# Side-chain swaps in a minibinder against a helix-turn-helix protein

The starting design is a helical minibinder of 87 residues that lays its first two helices against a helix-turn-helix domain-containing protein from Bacillaceae. All structures and changes in binding described here are computed predictions, not measurements.

Target sequence: MIYLFGKRITTLRKKAGLTQEELAKKLNVTRSALSQYELGTREPNYDLLLKIADFFEVTVDYLIGRSDNPDYKIIDDNKIESDPDLQIAFHAASDFSEEARKQTIDFINYIREKEKKSGRTFKKNKDRNK

Starting binder: SPKTQAEKTLRVFEFVANNPIGKPPLIRLIFRLLALLRDQGAMDDEMKKQYKGFDFRALYEKAKNASDEEAIEIMKDFIEKFKEANQ

A model of the two together, with the target as the first chain:
């Protein structure tokens, strides 16, 4: 059901202080389409879903209701195991204090996510090639 | 703010450089990621200001080809210059 997706978009938009028209421009959709997504009467395609997740810096799992945690800054064990850069950071920081380890891993993940977002094809179809 | 982000970033660099058991893989990772981010034009305005005047591709190549002790010294030198540029 797409009702939860629409509610979560409305919540994120209002927290960002954006009108529907302002968010629609940033997502390159019409305000009418955005209103339909928020009301749950229109289902987003996959490309739009990823674009919304990137814009608000939340997980797709949160948007589609598989998780109640919107914060992609929380790194689970599966993400660490599947990302060689996060594995390096986790192992190298293993003897840091807990605060220092969290700050270090958060920094590496922050840079990593910015780099991934800049390289994704759905970000801008015309600008995807490197 | 740009200054607050710079202070957080500096703290991470110091954690990495000042541990008695070397963190050279983490040092090389940091330089590689910053070089990639700049090469893709993906640095935001705060990062562009914060990292102005640093050549991360050159820093990565230097650290990649260095011994572990040399990589630590490269990061310490970078930290000194980063402090001056952001204070």
């Amino acid at each position: 059901m797409i009702y939860l997706f629409g509610k979560r978009i409305t919540t994120l938009r209002k927290k960002a202080g954006l009108t529907q028209e302002e968010l629609a421009k940033k997502l390159n959709v019409t305000r009418s389409a955005l209103s339909q997504y928020e009301l749950g009467t229109r289902e987003p395609n996959y490309d739009l879903l990823l674009k919304i997740a990137d814009f608000f810096e939340v997980t797709v799992d949160y948007l589609i209701g598989r998780s109640d945690n919107p914060d992609y800054k929380i790194i689970d064990d599966n993400k660490i195991e599947s990302d060689p850069d996060l594995q390096i950071a986790f192992h190298a920081a293993s003897d840091f204090s807990e605060e220092a380890r969290k700050q270090t891993i958060d920094f590496i993940n922050y840079i990593r996510e910015k780099e991934k977002k800049s390289g994704r094809t759905f970000k801008k179809n015309k600008d995807r090639n490197k | 703010s740009p200054k607050t982000q710079a202070e957080k970033t500096l703290r991470v660099f110091e954690f990495v450089a000042n541990n008695p058991i070397g963190k050279p893989p983490l040092i090389r990772l940091i330089f590689r990621l910053l070089a990639l981010l700049r090469d893709q034009g993906a640095m935001d305005d705060e990062m562009k200001k914060q990292y102005k005047g640093f050549d991360f591709r050159a820093l990565y190549e230097k650290a990649k080809n260095a011994s572990d002790e040399e990589a630590i010294e490269i990061m310490k030198d970078f930290i000194e210059k980063f402090k001056e540029a952001n204070q």

From the binder's first helix, Thr9, Val12 and Phe13 gather around target Phe107, while the binder's Phe15 and Asn19 meet target Phe96. The second helix brings Leu26, Leu29, Ile30 and Leu33 onto a largely hydrophobic target surface that includes Ile88, Ala92, Phe107 and Ile108. Around the rim, binder Lys23, Arg32 and Asp44 form salt bridges with target Asp95, Asp85 and Lys114, respectively. Each round alters the best design so far, the incumbent, and is judged against it.

## The two ends of the second helix

Round 1 is L26P/L34I. Binder Leu26 rests on target Ala89, Ala92 and Ile108, whereas Leu34 only grazes target Ile111. The pair is predicted to be deleterious, and the starting design stays. The variant has no reliable pose from which to read contacts. Proline is a natural suspect, since it removes a backbone hydrogen-bond donor along with leucine's reach, but the two swaps cannot be separated.

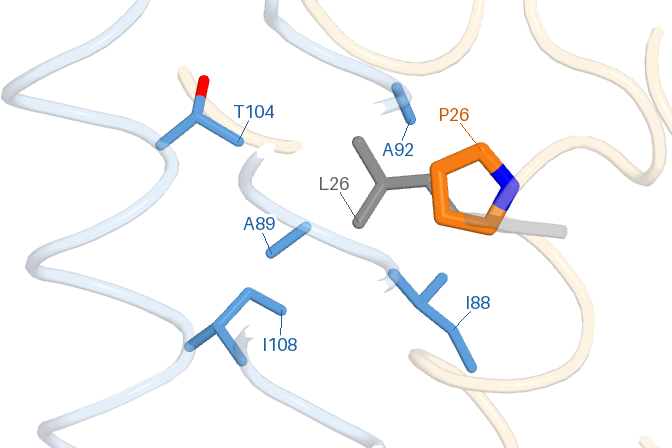
L26P laid onto the earlier pose, with the old side chain in gray, the new one in orange, and target Ile88, Ala89, Ala92, Thr104 and Ile108 in blue. In every panel, a dashed line is a polar contact in that particular model; the text follows the consensus of the predictions, so the two can differ.

Round 2, P25I, replaces a binder proline that just brushes target Ile88. The modelled interface improves, and the swap is carried forward. Ile25 now sits against Ile88, and binder Asp44 gains a hydrogen bond to target Tyr110, although binder Lys23, Leu26 and Leu29 each give up some packing. A larger hydrophobic side chain probably fills this spot better than the proline ring.

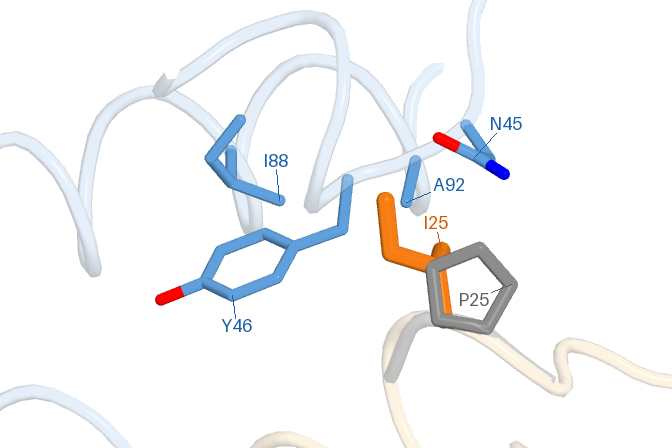
P25I, with the old binder laid onto the new pose, near target Asn45, Tyr46, Ile88 and Ala92.

In round 3, I25H puts histidine in place of the isoleucine lying on target Ile88. This is expected to hurt badly, so Ile25 remains. The binder can no longer be placed with confidence. A flat, polar ring may be a poor match for this aliphatic patch.

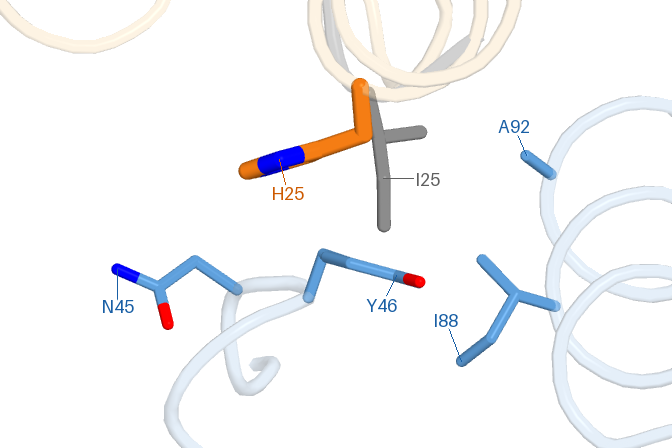
I25H laid onto the earlier pose, beside target Asn45, Tyr46, Ile88 and Ala92.

Round 4 moves to the far end of the helix with Q40K, where binder Gln40 hydrogen-bonds to target Glu115. The swap is predicted to be beneficial and joins the incumbent. Lys40 lies along Glu115 and forms a salt bridge with it. Opposite charges suit each other, although this comparison cannot tell whether the gain comes from adding the charge or from removing glutamine.

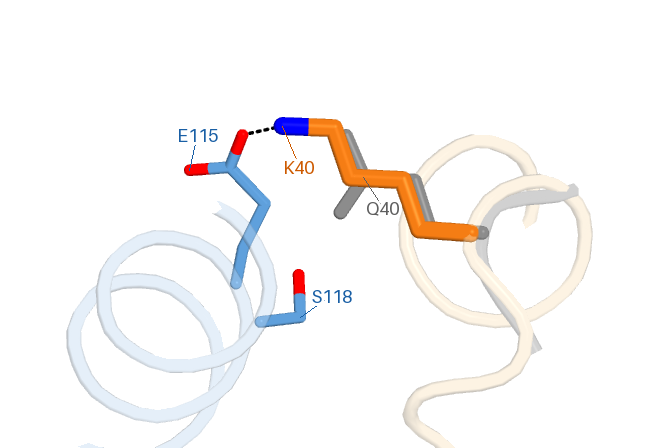
Q40K, with the old binder laid onto the new pose, next to target Glu115 and Ser118.

Round 5, I25M, again exchanges the isoleucine on target Ile88. The modelled interface deteriorates, and isoleucine is kept. Met25 still reaches Ile88, and binder Leu33 even gains contact with target Ile108, so the contacts do not explain the loss. Set beside proline and histidine, the result suggests a preference for a branched hydrophobe, perhaps because flexible methionine costs more to hold still.

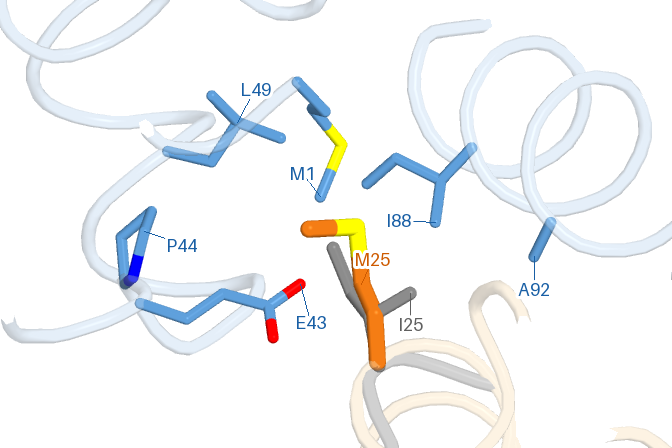
I25M among target Met1, Glu43, Pro44, Leu49, Ile88 and Ala92.

Round 6 is K40V, replacing the lysine paired with target Glu115. The change is predicted to be neutral, and Lys40 stays. Val40 makes only glancing contact with target Glu115 and Ser118, while binder Leu33 picks up target Ile108. The salt bridge therefore seems dispensable, whether because water screens it or because packing elsewhere compensates, and charge alone is unlikely to explain round 4.

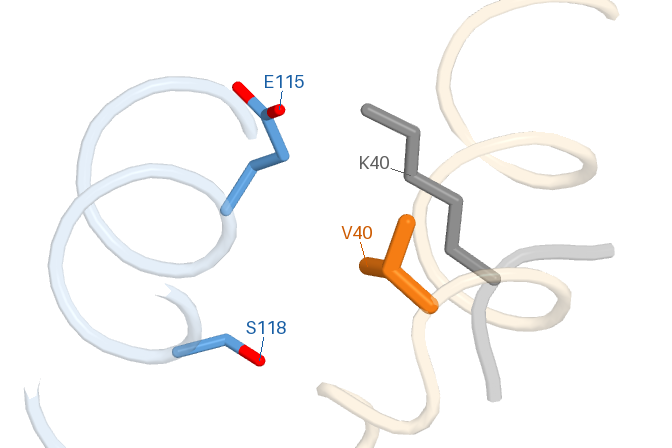
K40V beside target Glu115 and Ser118.

## Around the target's Phe96 and Phe107

Round 7, N19F, changes a binder loop residue that leans on target Phe96. It is expected to hurt and is not adopted. Phe19 keeps that contact and binder Phe15 also meets the target ring, so no missing contact accounts for the result. Asparagine readily takes backbone conformations that phenylalanine disfavors, and the loop may depend on that.

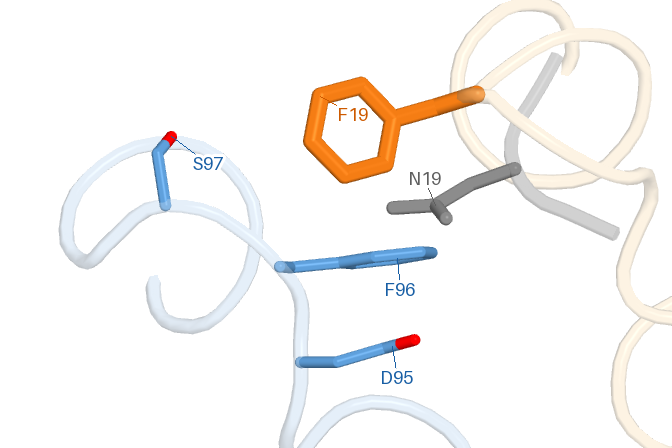
N19F near target Asp95, Phe96 and Ser97.

In round 8, T9I alters a first-helix threonine that touches target Phe107. The modelled interface is essentially unchanged, and Thr9 is retained. Ile9 touches the same ring, which suggests that neither the hydroxyl nor a little extra hydrocarbon matters much here.

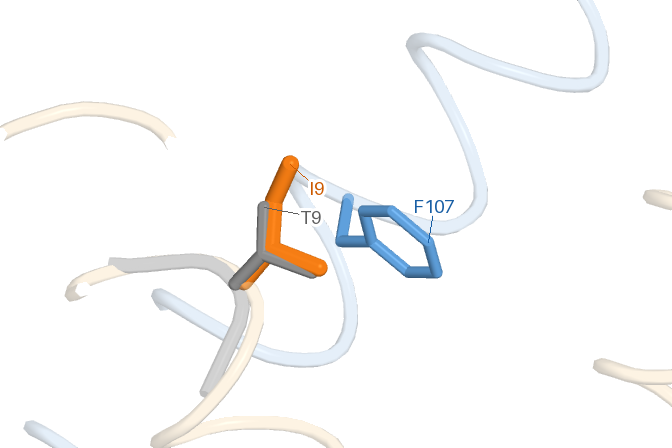
T9I against target Phe107.

Round 9 is I21K/K23G. Binder Ile21 is at the edge of contact with target Asp95, while Lys23 forms a salt bridge with that aspartate and lies against target Phe96. Together the swaps are predicted to be neutral, leaving the incumbent in place. Lys21 rests on Asp95, and Gly23 has no lasting partner. Binder Ile25 moves from target Ile88 to Ala92, and binder Leu26 gains target Thr104, so gains and losses may cancel.

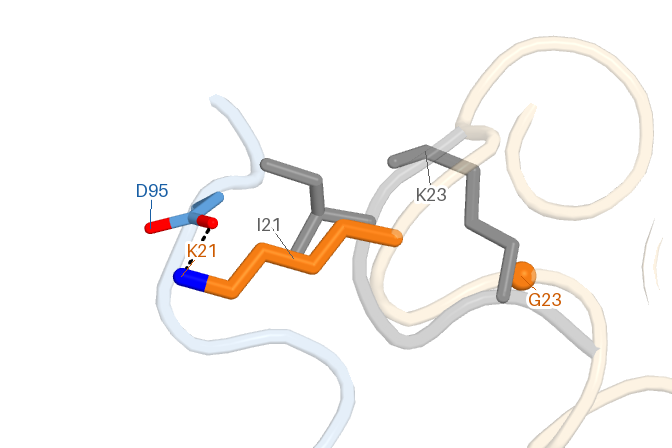
I21K/K23G, with the old binder laid onto the new pose, near target Asp95.

Round 10, L34V, shortens the leucine that skims target Ile111. The modelled interface deteriorates, so Leu34 stays. Val34 makes no steady contact with the target, though binder Met47 gains target Tyr110. So faint a lost contact is a thin explanation; valine's lower helix propensity or poorer packing within the binder may matter more. L34I, also branched near the backbone, could therefore have contributed in round 1.

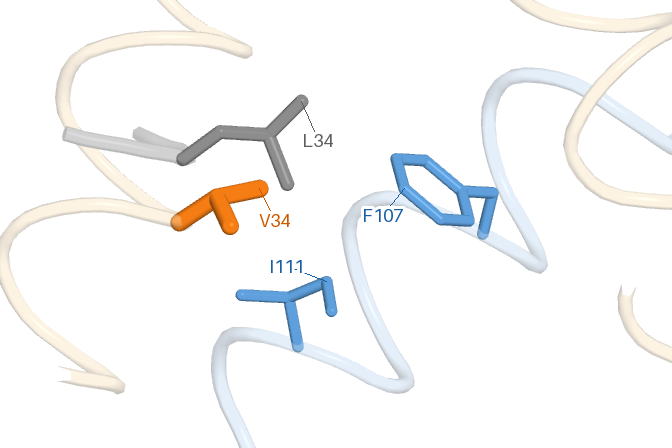
L34V with target Phe107 and Ile111.

Round 11, K23Y, puts an aromatic ring where lysine engages target Asp95 and Phe96. The swap is predicted to be strongly deleterious and is dropped. No dependable pose emerges. Because round 9 tolerates losing the same salt bridge, the likelier problem is rigid bulk in a confined space.

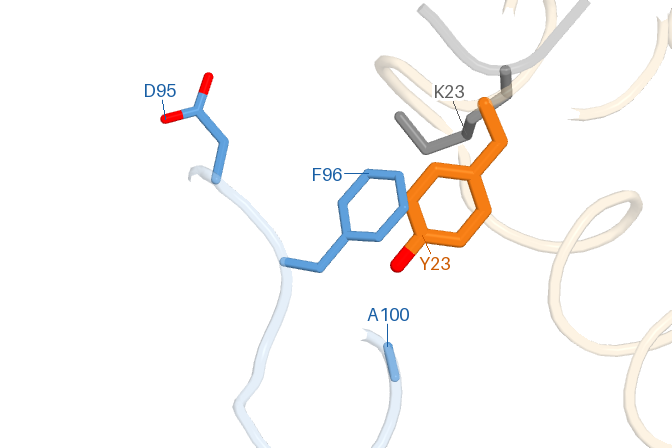
K23Y near target Asp95, Phe96 and Ala100.

## The fourth helix and the acidic rim

Round 12 is N65Q, at a fourth-helix asparagine with no persistent target contact. It is expected to make no real difference and is not kept. Gln65 is equally unengaged, as one might expect from lengthening an amide side chain outside the interface.

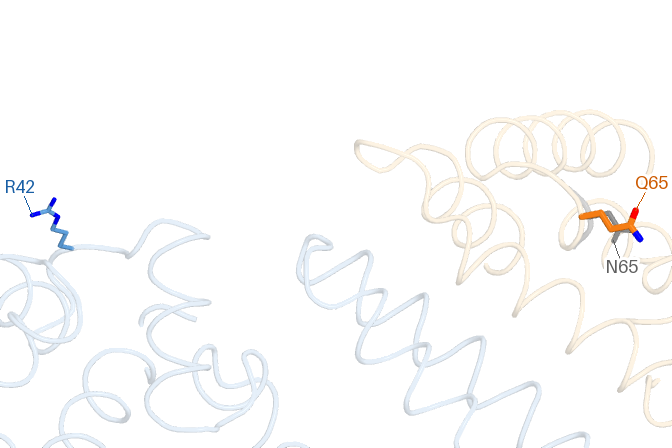
N65Q with target Arg42.

Round 13 combines L36R/Y60H. Binder Leu36 lies against target Glu115, and Tyr60, on the binder's fourth helix, has no regular partner on the target. The modelled interface improves, and both swaps enter the incumbent. Arg36 forms salt bridges with target Asp85 and Glu115, while His60 stays out of contact.

The pose also shifts. Binder Gln5, Ile25 and Leu29 gain target Tyr110, Leu50 and Ala89, respectively, while Ile25 leaves target Ile88 and binder Leu33 leaves target Arg112. A long cation between acidic side chains is the plausible source of the gain, but neither swap is tested alone, and His60 could act through the binder's fold.

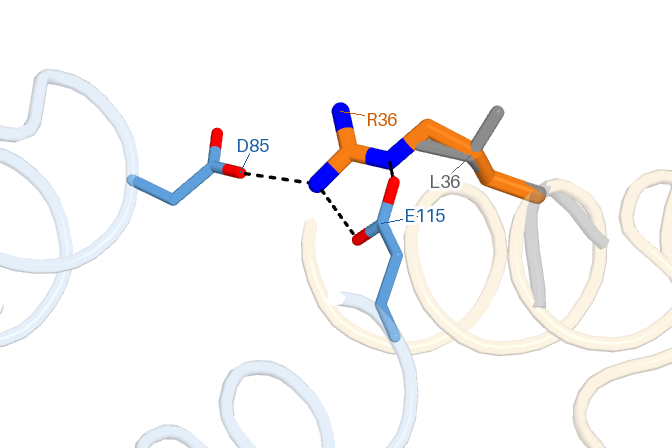
L36R, with the old binder laid onto the new pose, beside target Asp85 and Glu115.

## The loop and helix start facing Phe96

Round 14, T9V/N19I, changes the residues resting on target Phe107 and Phe96, respectively. The combination is expected to hurt, and the incumbent stands. Both new side chains keep their aromatic partners, but binder Gln5, Ile25 and Leu26 lose target Tyr110, Leu50 and Ala93. Rounds 7 and 8 point toward the loss of Asn19 as the cause, although that remains an inference.

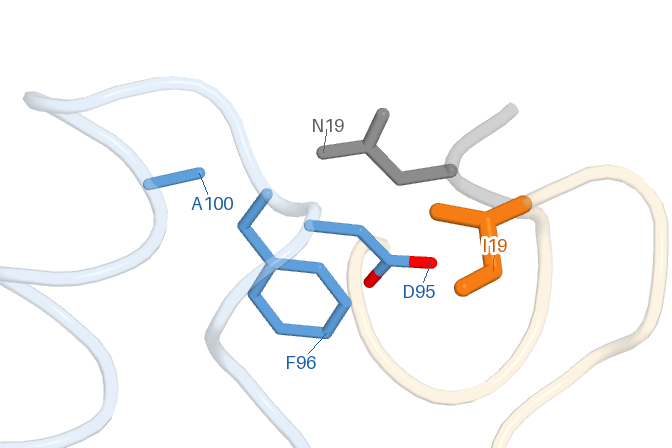
N19I near target Asp95, Phe96 and Ala100.

Round 15 makes K23G alone, replacing the lysine that pairs with target Asp95 and touches Phe96. It is predicted to be beneficial and is carried forward. Gly23 hardly reaches Phe96, but binder Ile25 gains target Ala92 and binder Leu26 gains target Thr104. Binder Arg36 also comes close to the like-charged target Arg112.

Removing the side chain probably lets the helix settle against the target, which fits the poor showing of tyrosine. The same packing gains appear in round 9 without a net benefit, so either I21K offsets them there or the benefit depends on the pose adopted in round 13.

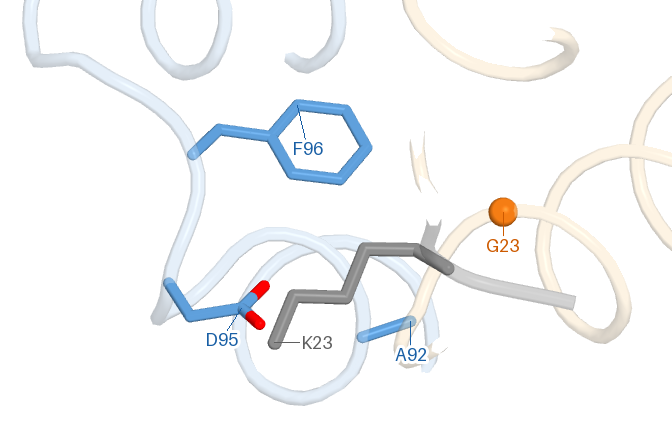
K23G beside target Ala92, Asp95 and Phe96.

## From the periphery to Phe107

Round 16, Q50M, alters a third-helix glutamine that has no steady hold on the target. The prediction is neutral, and Gln50 remains. Met50 finds no partner either. Binder Gln5 and Lys40 lose target Tyr110 and Phe122, suggesting that those peripheral contacts contribute little.

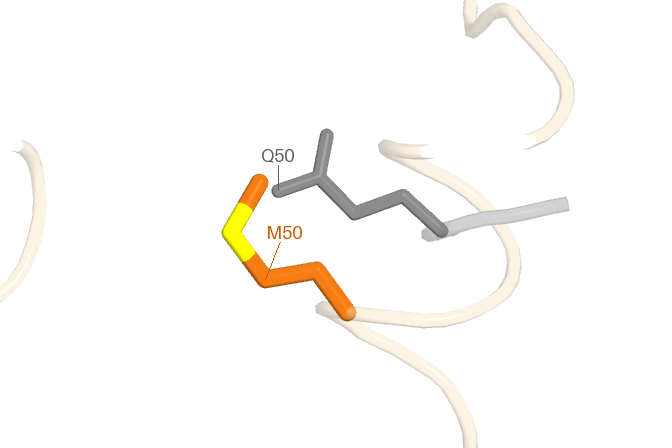
Q50M, with no target residue close enough to be drawn.

Round 17 is Q5M, at the glutamine lying on target Tyr110. The modelled interface is about as good as before, so the incumbent is unchanged. Met5 keeps the tyrosine contact, binder Arg32 gains a salt bridge to target Glu57, and binder Lys40 loses target Phe122. Either long side chain seems adequate at this edge.

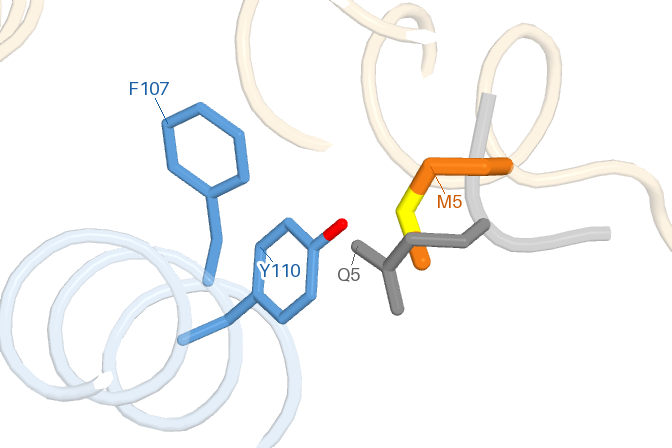
Q5M near target Phe107 and Tyr110.

In round 18, F13I replaces a binder ring that meets target Phe107. The swap is predicted to be neutral, and Phe13 stays. Ile13 falls out of steady contact, while binder Leu34 takes over from Leu37 on target Ile111. The ring pairing appears expendable, perhaps because other binder side chains still cover Phe107.

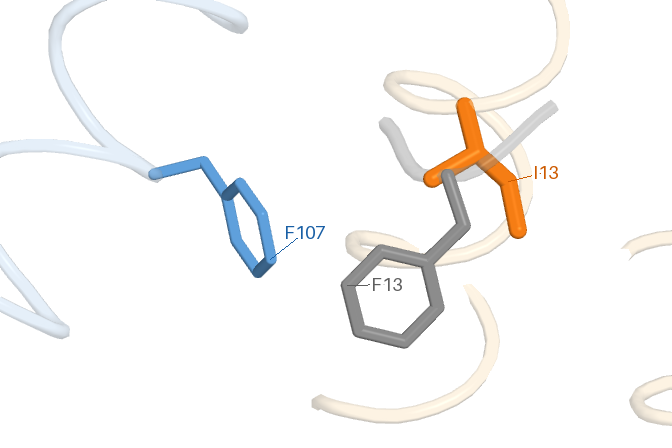
F13I beside target Phe107.

Round 19 is T9I/I30Y, changing residues that approach target Phe107 from the first and second helices. The modelled interface deteriorates sharply, and neither swap is kept. Ile9 still meets Phe107, while Tyr30 contacts target Phe107 and Ile108 and hydrogen-bonds to the backbone of target Thr104. Binder Leu33 and Leu34 gain target Ile111, but binder Val16, Leu26 and Arg36 lose their packing against target Phe96, Ala93 and Glu115. Since T9I alone is neutral on an earlier incumbent, the tyrosine is the likely cause, perhaps acting as a wedge in the middle of the interface.

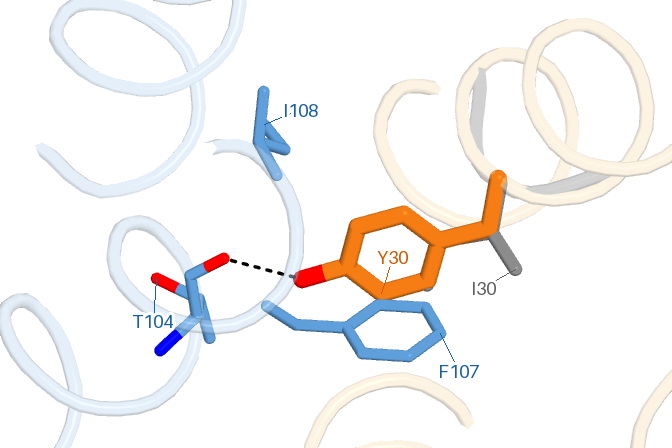
I30Y, with the old binder laid onto the new pose, among target Thr104, Phe107 and Ile108.

## The whole interface

The best design is the incumbent from round 15, carrying K23G/P25I/L36R/Q40K/Y60H. It is predicted to bind far better than the start, and its interface is modelled with confidence.

Final binder: SPKTQAEKTLRVFEFVANNPIGGPILIRLIFRLLARLRDKGAMDDEMKKQYKGFDFRALHEKAKNASDEEAIEIMKDFIEKFKEANQ

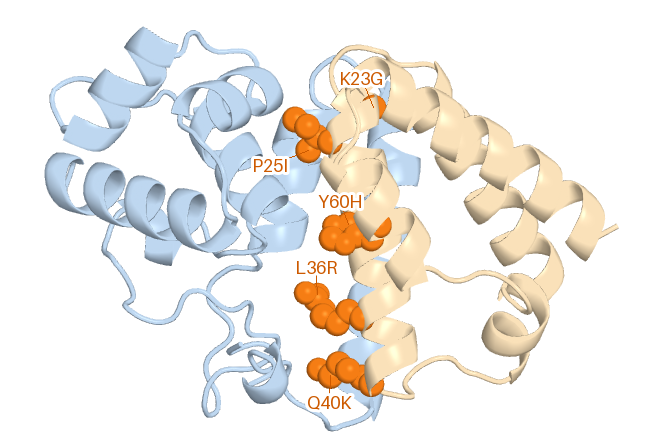
The final complex, with the target in pale blue, the binder in pale orange, and side chains that differ from the start as orange spheres.

The predictions favor an aliphatic core, with binder Val12, Leu26, Leu29, Ile30, Leu33 and Leu37 covering the target surface from Ile88 and Ala92 across to Phe107, Ile108 and Ile111. Most of these positions are not varied, so their importance is read from the structure. Isoleucine is the best residue tried at binder position 25, where it ends up against target Lys51 and Ala92, and nearby the models prefer glycine at 23 and asparagine at 19. At the rim they favor a design with Arg36 between target Asp85 and Glu115, alongside binder Arg32 paired with target Asp54 and Asp85. Binder position 40 accepts lysine or valine, and positions 5, 9, 13, 50 and 65 tolerate the single swaps tried.

The predictions argue against tyrosine at binder position 23 and probably at 30, histidine or methionine at 25, large hydrophobes at 19, valine at 34, and possibly proline at 26. On this target they appear to reward a close fit of the whole second helix more than any single added hydrogen bond or salt bridge.